# Side-chain replacements in a nanobody designed against a YdhG-like protein

The starting design was a nanobody (VHH) that set all three of its binding loops against a YdhG-like domain-containing protein from Devosiaceae.

Target sequence: MVADLLQIVRSFPQPVADLAQNLALTLLSVRPDLDAKARLGWGSVNYRHPTAGFVCAIFPMEDHVSLVFEHGRLLSSPLLEGDGKQVRFIRFEPGTPIPEDEIAILLAEAIALKA

Starting design: QVQLVETGGGLVQPGGSLKLSCAASGSTSNLWIMGWYRQAPGKQRELVATMSINGVIVSEDSVKGRFTISRDNAKNTVYLQMNSLKPEDTAVYYCNAGKLFQEDLHYWGQGTQVTVSS

All structures, and every verdict on binding, were computed rather than measured. Numbering is sequential along each chain, not by an antibody scheme, and residues belong to the binder unless labelled as the target's.

In CDR1, W32 lay against target W42 and F59, and I33 against target G41 and W42. In CDR2, S52 also met target W42, V56 and V58 covered target L40, and N54 hydrogen-bonded to the target backbone. In CDR3, L100 and F101 shared target F54, while E103 formed salt bridges with target R39 and R48. Each design below was made from the template, meaning the best design up to that point.

## 1. N54→W

As a result of N54→W in CDR2, much predicted affinity was lost. Asparagine had rested on target F12 and hydrogen-bonded to the backbone of target G43 and P60. Tryptophan lay instead against target F59, M61, S66 and V68, and the binder shifted. The site probably suited a small amide better than a bulky ring.

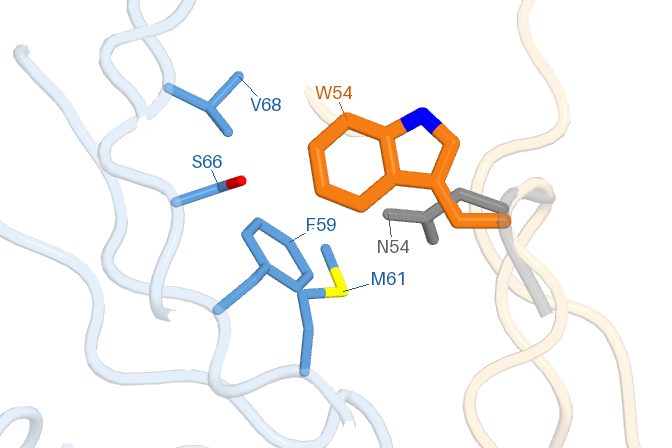
N54→W near target F59, M61, S66 and V68, with the old binder laid onto the new pose, the old side chain gray, the new one orange and target residues blue. These views use one predicted model apiece and draw its polar contacts as dashes; the text follows the consensus of the predictions, so the two can differ.

## 2. I33→L, S52→G, V58→D, Q102→R

When I33→L, S52→G, V58→D and Q102→R were made together, modelled binding stayed about level, and the template was kept. L33 and D58 retained their predecessors' partners, whereas G52 only grazed target G41 and W42. In CDR3, R102 added a salt bridge to target E70. Gains and losses may have cancelled.

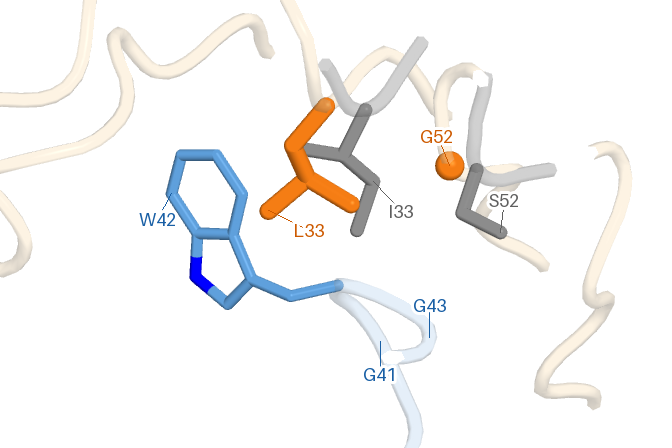
I33→L and S52→G beside target G41, W42 and G43.

## 3. V56→Y

Under V56→Y in CDR2, the interaction was predicted to be strongly disfavoured. Valine had fitted among target F12, L40 and G43. Tyrosine left target L40 and reached target I8 and S11, while its neighbours N54 and V58 lost packing. The larger ring appeared to disturb the fit of the loop.

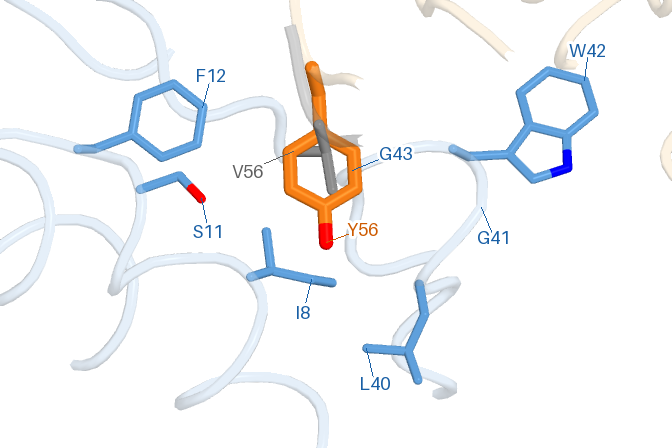
V56→Y with target I8, S11, F12, L40 and G43.

## 4. S29→E

Predicted binding after S29→E in CDR1 was stronger. Serine had made no lasting contact, whereas glutamate hydrogen-bonded to the backbone of target K85, plausibly because of its longer reach. I53 also settled against target F59. This design became the template.

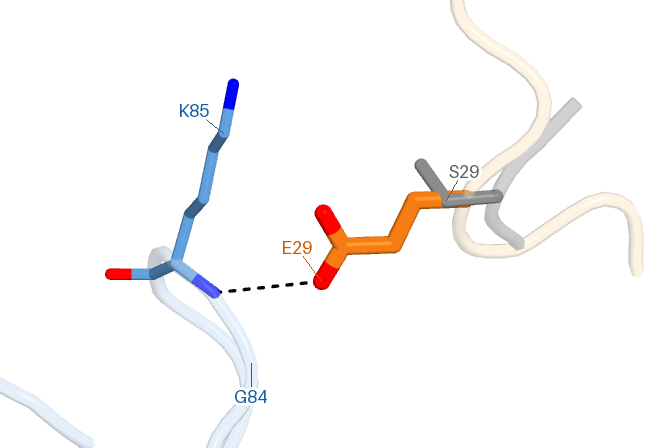
S29→E beside target G84 and K85.

## 5. I53→Y

I53→Y in CDR2 amounted to a neutral replacement for computed binding, and it was not kept. Tyrosine gave up the contact with target F59 and found no steady partner. Changes elsewhere may have balanced out: W32, for example, left target V68 but gained a hydrogen bond to the backbone of target W42.

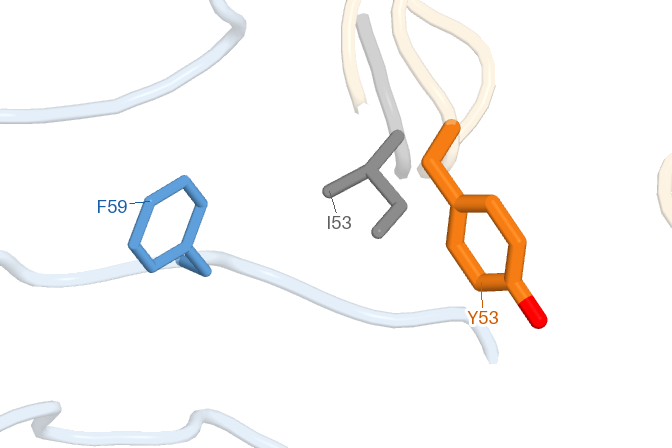
I53→Y near target F59.

## 6. G98→T

The G98→T design was predicted to bind worse. This CDR3 glycine had only brushed target W42, and threonine packed against it. However, W32, I53 and V58 lost contact with target V68, F59 and L40, respectively. In this template, those losses may have outweighed the new contacts.

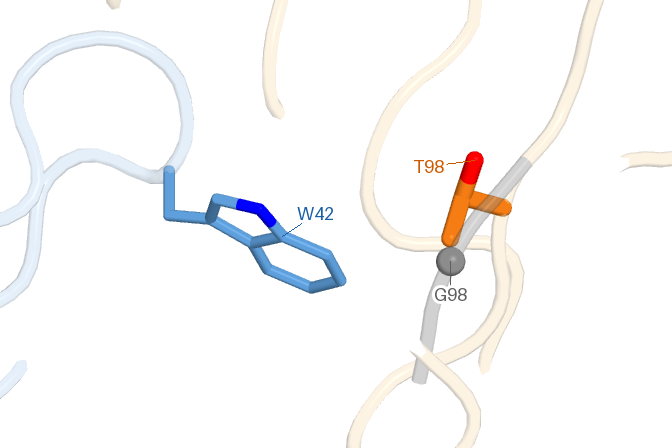
G98→T beside target W42.

## 7. I53→T

As a result of I53→T, predicted affinity fell. Threonine lost the contact with target F59, but so had tyrosine without penalty, so that loss alone was no explanation. Here L100 also came away from target W42, which may have contributed.

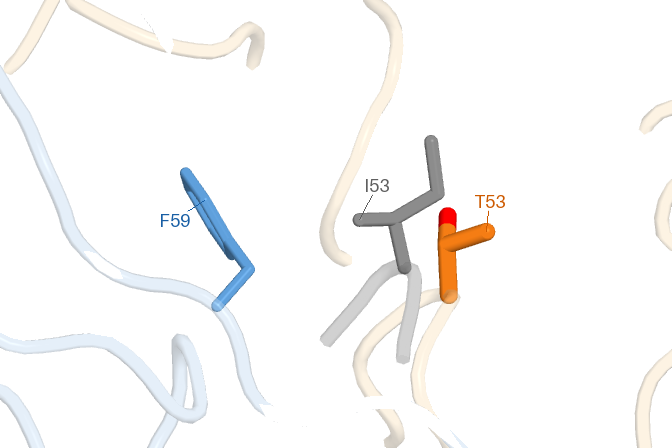
I53→T near target F59.

## 8. F101→Y

With F101→Y in CDR3, modelled binding went down. The ring stayed against target F54 and E70 but no longer met target F69, while N30 gained contact with target V87. The added hydroxyl was possibly awkward to accommodate on this largely nonpolar patch.

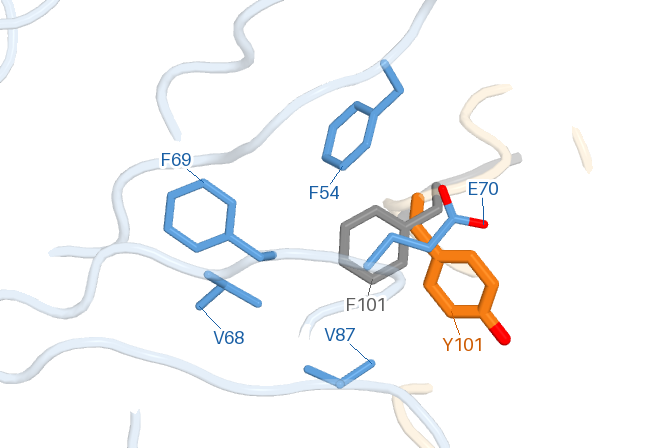
F101→Y among target F54, V68, F69, E70 and V87.

## 9. W32→S, S52→R, F101→I, E103→L

Under W32→S, S52→R, F101→I and E103→L, the computed interaction was heavily disfavoured. No reliable pose emerged, so new contacts could not be read. The replacements removed aromatic rings from CDR1 and CDR3, put a long cation where serine had met target W42, and deleted the charge paired with target R39 and R48. Any of these could have mattered.

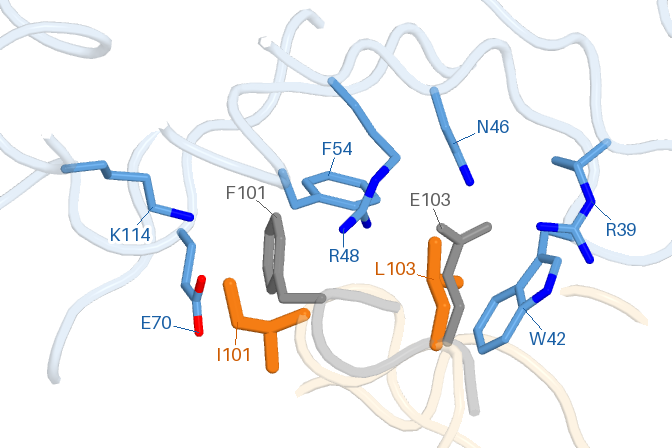
E103→L and F101→I laid onto the earlier design's pose, near target R39, N46, R48, F54 and E70.

## 10. L100→F

Binding after L100→F in CDR3 was predicted to be weaker. Phenylalanine kept leucine's partners, target W42, F54 and F59, and added target A57, V68 and V87. Yet W32, F101 and E103 each lost packing, suggesting that the ring took space at its neighbours' expense.

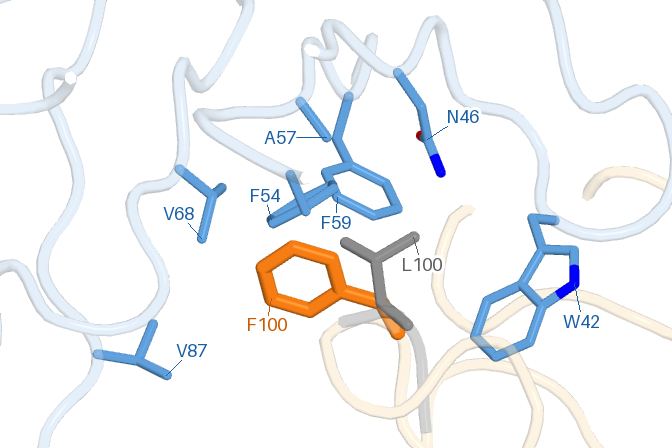
L100→F among target W42, F54, A57, F59, V68 and V87.

## 11. E29→W, N54→E, F101→N, E103→D

Together, E29→W, N54→E, F101→N and E103→D were a large downgrade to predicted binding. The binder shifted, with W29 lying against target E70, H71 and Q86 and N101 hydrogen-bonding to target E70. Positions 29 and 54 lost their bonds to the target backbone, and the shorter D103 made no salt bridge. The new contacts apparently did not compensate, though no single cause could be isolated.

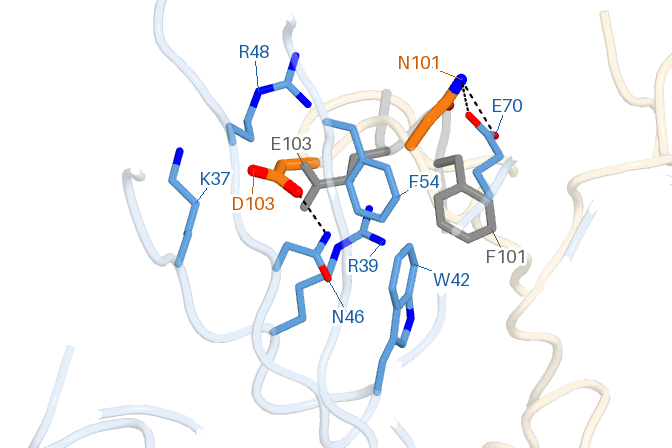
E103→D and F101→N with target K37, R39, N46, R48, F54 and E70.

## 12. E29→D, W32→Y, I53→F, V58→D

The design carrying E29→D, W32→Y, I53→F and V58→D bound worse in the model. D29 lost the bond to target K85, consistent with a need for glutamate's length. Y32 held target W42 and F59 but not target V68, and neither F53 nor D58 kept a steady contact.

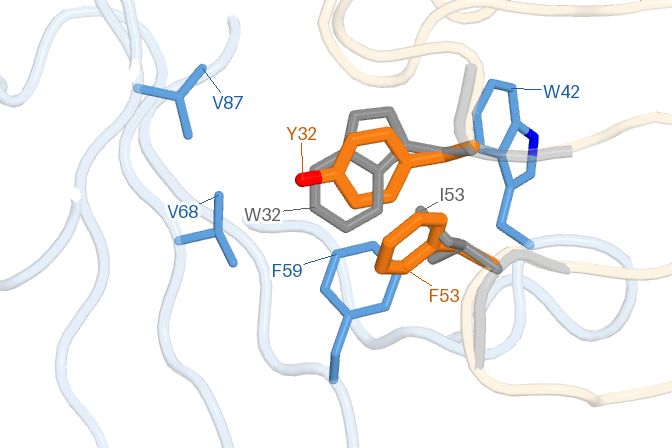
W32→Y and I53→F near target W42, F59, V68 and V87.

## 13. E29→F, N30→G, W32→R, V58→I

As a result of E29→F, N30→G, W32→R and V58→I, predicted affinity dropped sharply. F29 traded the backbone hydrogen bond for packing against target V87, G30 made no steady contact, and I58 touched target L40 and G41. R32 still lay on target W42 and F59, where a charged side chain may have been a poor substitute for tryptophan.

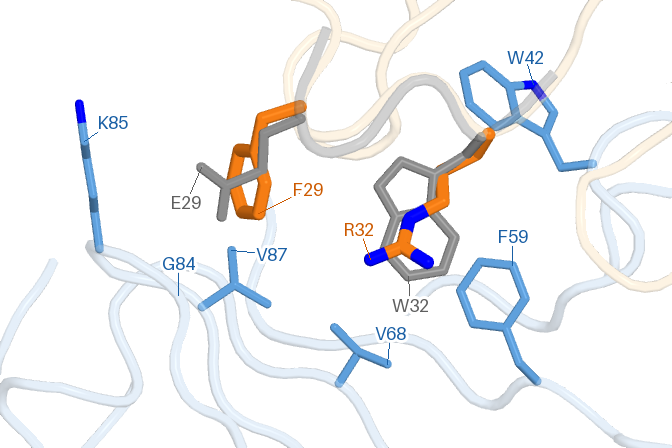
W32→R and E29→F with target W42, F59, V68, K85 and V87.

## 14. S52→G, I53→L, F101→Y, H106→F

When S52→G, I53→L, F101→Y and H106→F were combined, modelled binding went far down. In the template, S52 and, marginally, H106 of CDR3 had touched target W42, and I53 had met target F59. The new design could not be placed with confidence, so contacts offered no explanation, although F101→Y had already been unfavourable alone.

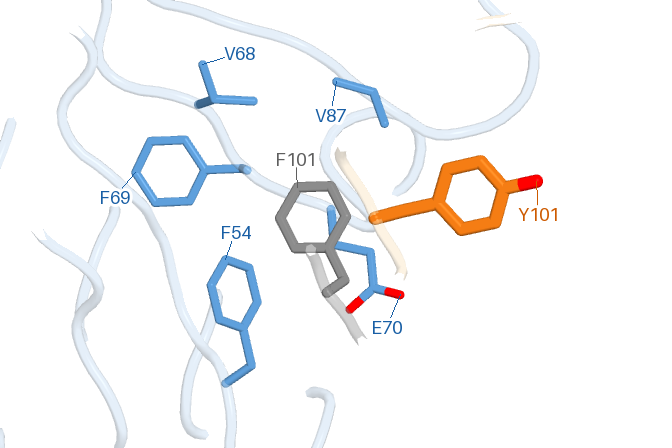
F101→Y with target F54, V68, F69, E70 and V87.

## 15. I53→Y, G98→T, Q102→R, D104→G

Under I53→Y, G98→T, Q102→R and D104→G, the predicted interaction was favoured, and this design became the template. Position 53 moved from target F59 to target M61, T98 packed against target W42, and R102 formed a salt bridge with target E70 where glutamine had had no partner. Position 104 made no steady contact before or after.

Alone, I53→Y had been neutral and G98→T unfavourable, and Q102→R had appeared in a neutral combination. The salt bridge or added flexibility from G104 may have helped, but the gain could be assigned only to the set.

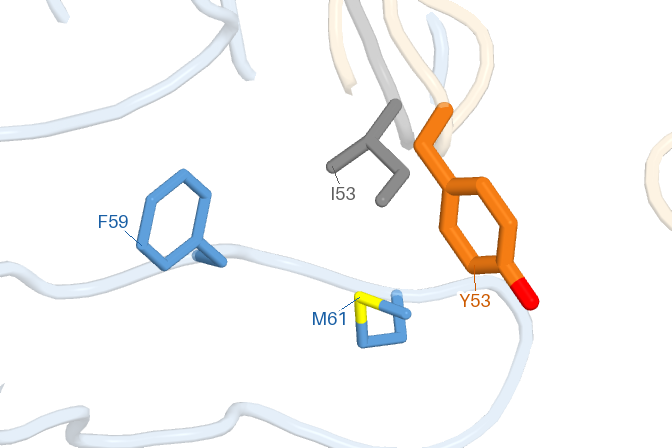
I53→Y with target F59 and M61.

## 16. S52→K, V56→L, T98→I, F101→P

Computed binding after S52→K, V56→L, T98→I and F101→P was far weaker, with no dependable pose to inspect. Larger side chains may have crowded the region around target L40 and W42. Proline also removed the ring that had covered target F54, V68, E70 and V87.

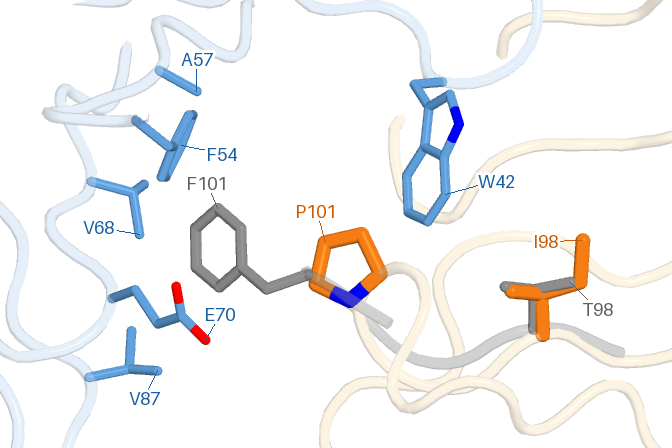
F101→P and T98→I laid onto the earlier design's pose, near target W42, F54, V68, E70 and V87.

## 17. S52→D, T98→I, F101→Y, E103→P

The combination of S52→D, T98→I, F101→Y and E103→P was a severe downgrade to expected binding, and the binder's placement was again uncertain. S52, T98 and E103 had all bordered target W42. Proline removed the charge paired with target R39 and may have distorted CDR3, which also carried the previously unfavourable Y101.

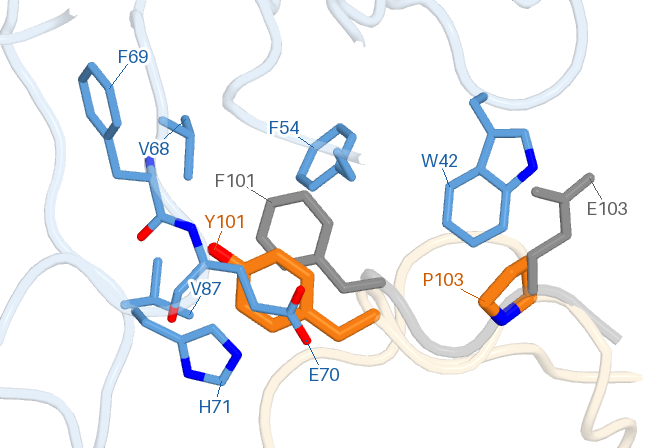
F101→Y and E103→P laid onto the earlier design's pose, near target W42, F54, E70 and V87.

## The final design and the target's preferences

Design 15 was the best overall. It carried S29→E, I53→Y, G98→T, Q102→R and D104→G, had a confidently modelled interface, and was predicted to bind far better than the starting design.

Final design: QVQLVETGGGLVQPGGSLKLSCAASGSTENLWIMGWYRQAPGKQRELVATMSYNGVIVSEDSVKGRFTISRDNAKNTVYLQMNSLKPEDTAVYYCNATKLFREGLHYWGQGTQVTVSS

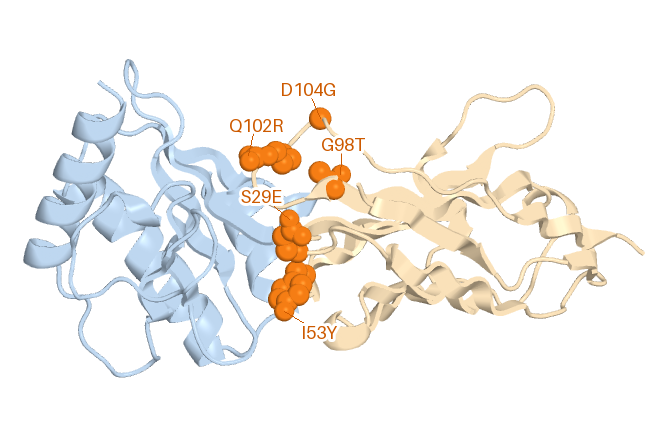
The final complex, with the target pale blue, the binder pale orange and side chains that differ from the start as orange spheres.

The predictions favoured nonpolar cover for target W42, F54 and F59, supplied by W32, I33, L100 and F101. In CDR2 they favoured compact residues: an asparagine at 54 bonded to the target backbone, a valine at 56 against target F12 and L40, and, less certainly, a small residue at 52. Glutamate at 29 helped on its own, although its bond to target K85 was not among the final contacts. E103 and R102 offered complementary charges to target R39 and E70, though neither was tested alone, and Y53 and T98 were favoured only in combination with R102 and G104.

The predictions argued against large aromatic side chains at 54, 56 and 100, and against tyrosine at 101. Every combination that replaced W32, F101 or E103 also fared worse. Added contacts at one position were a poor guide by themselves, so each replacement was best read together with its effect on its neighbours.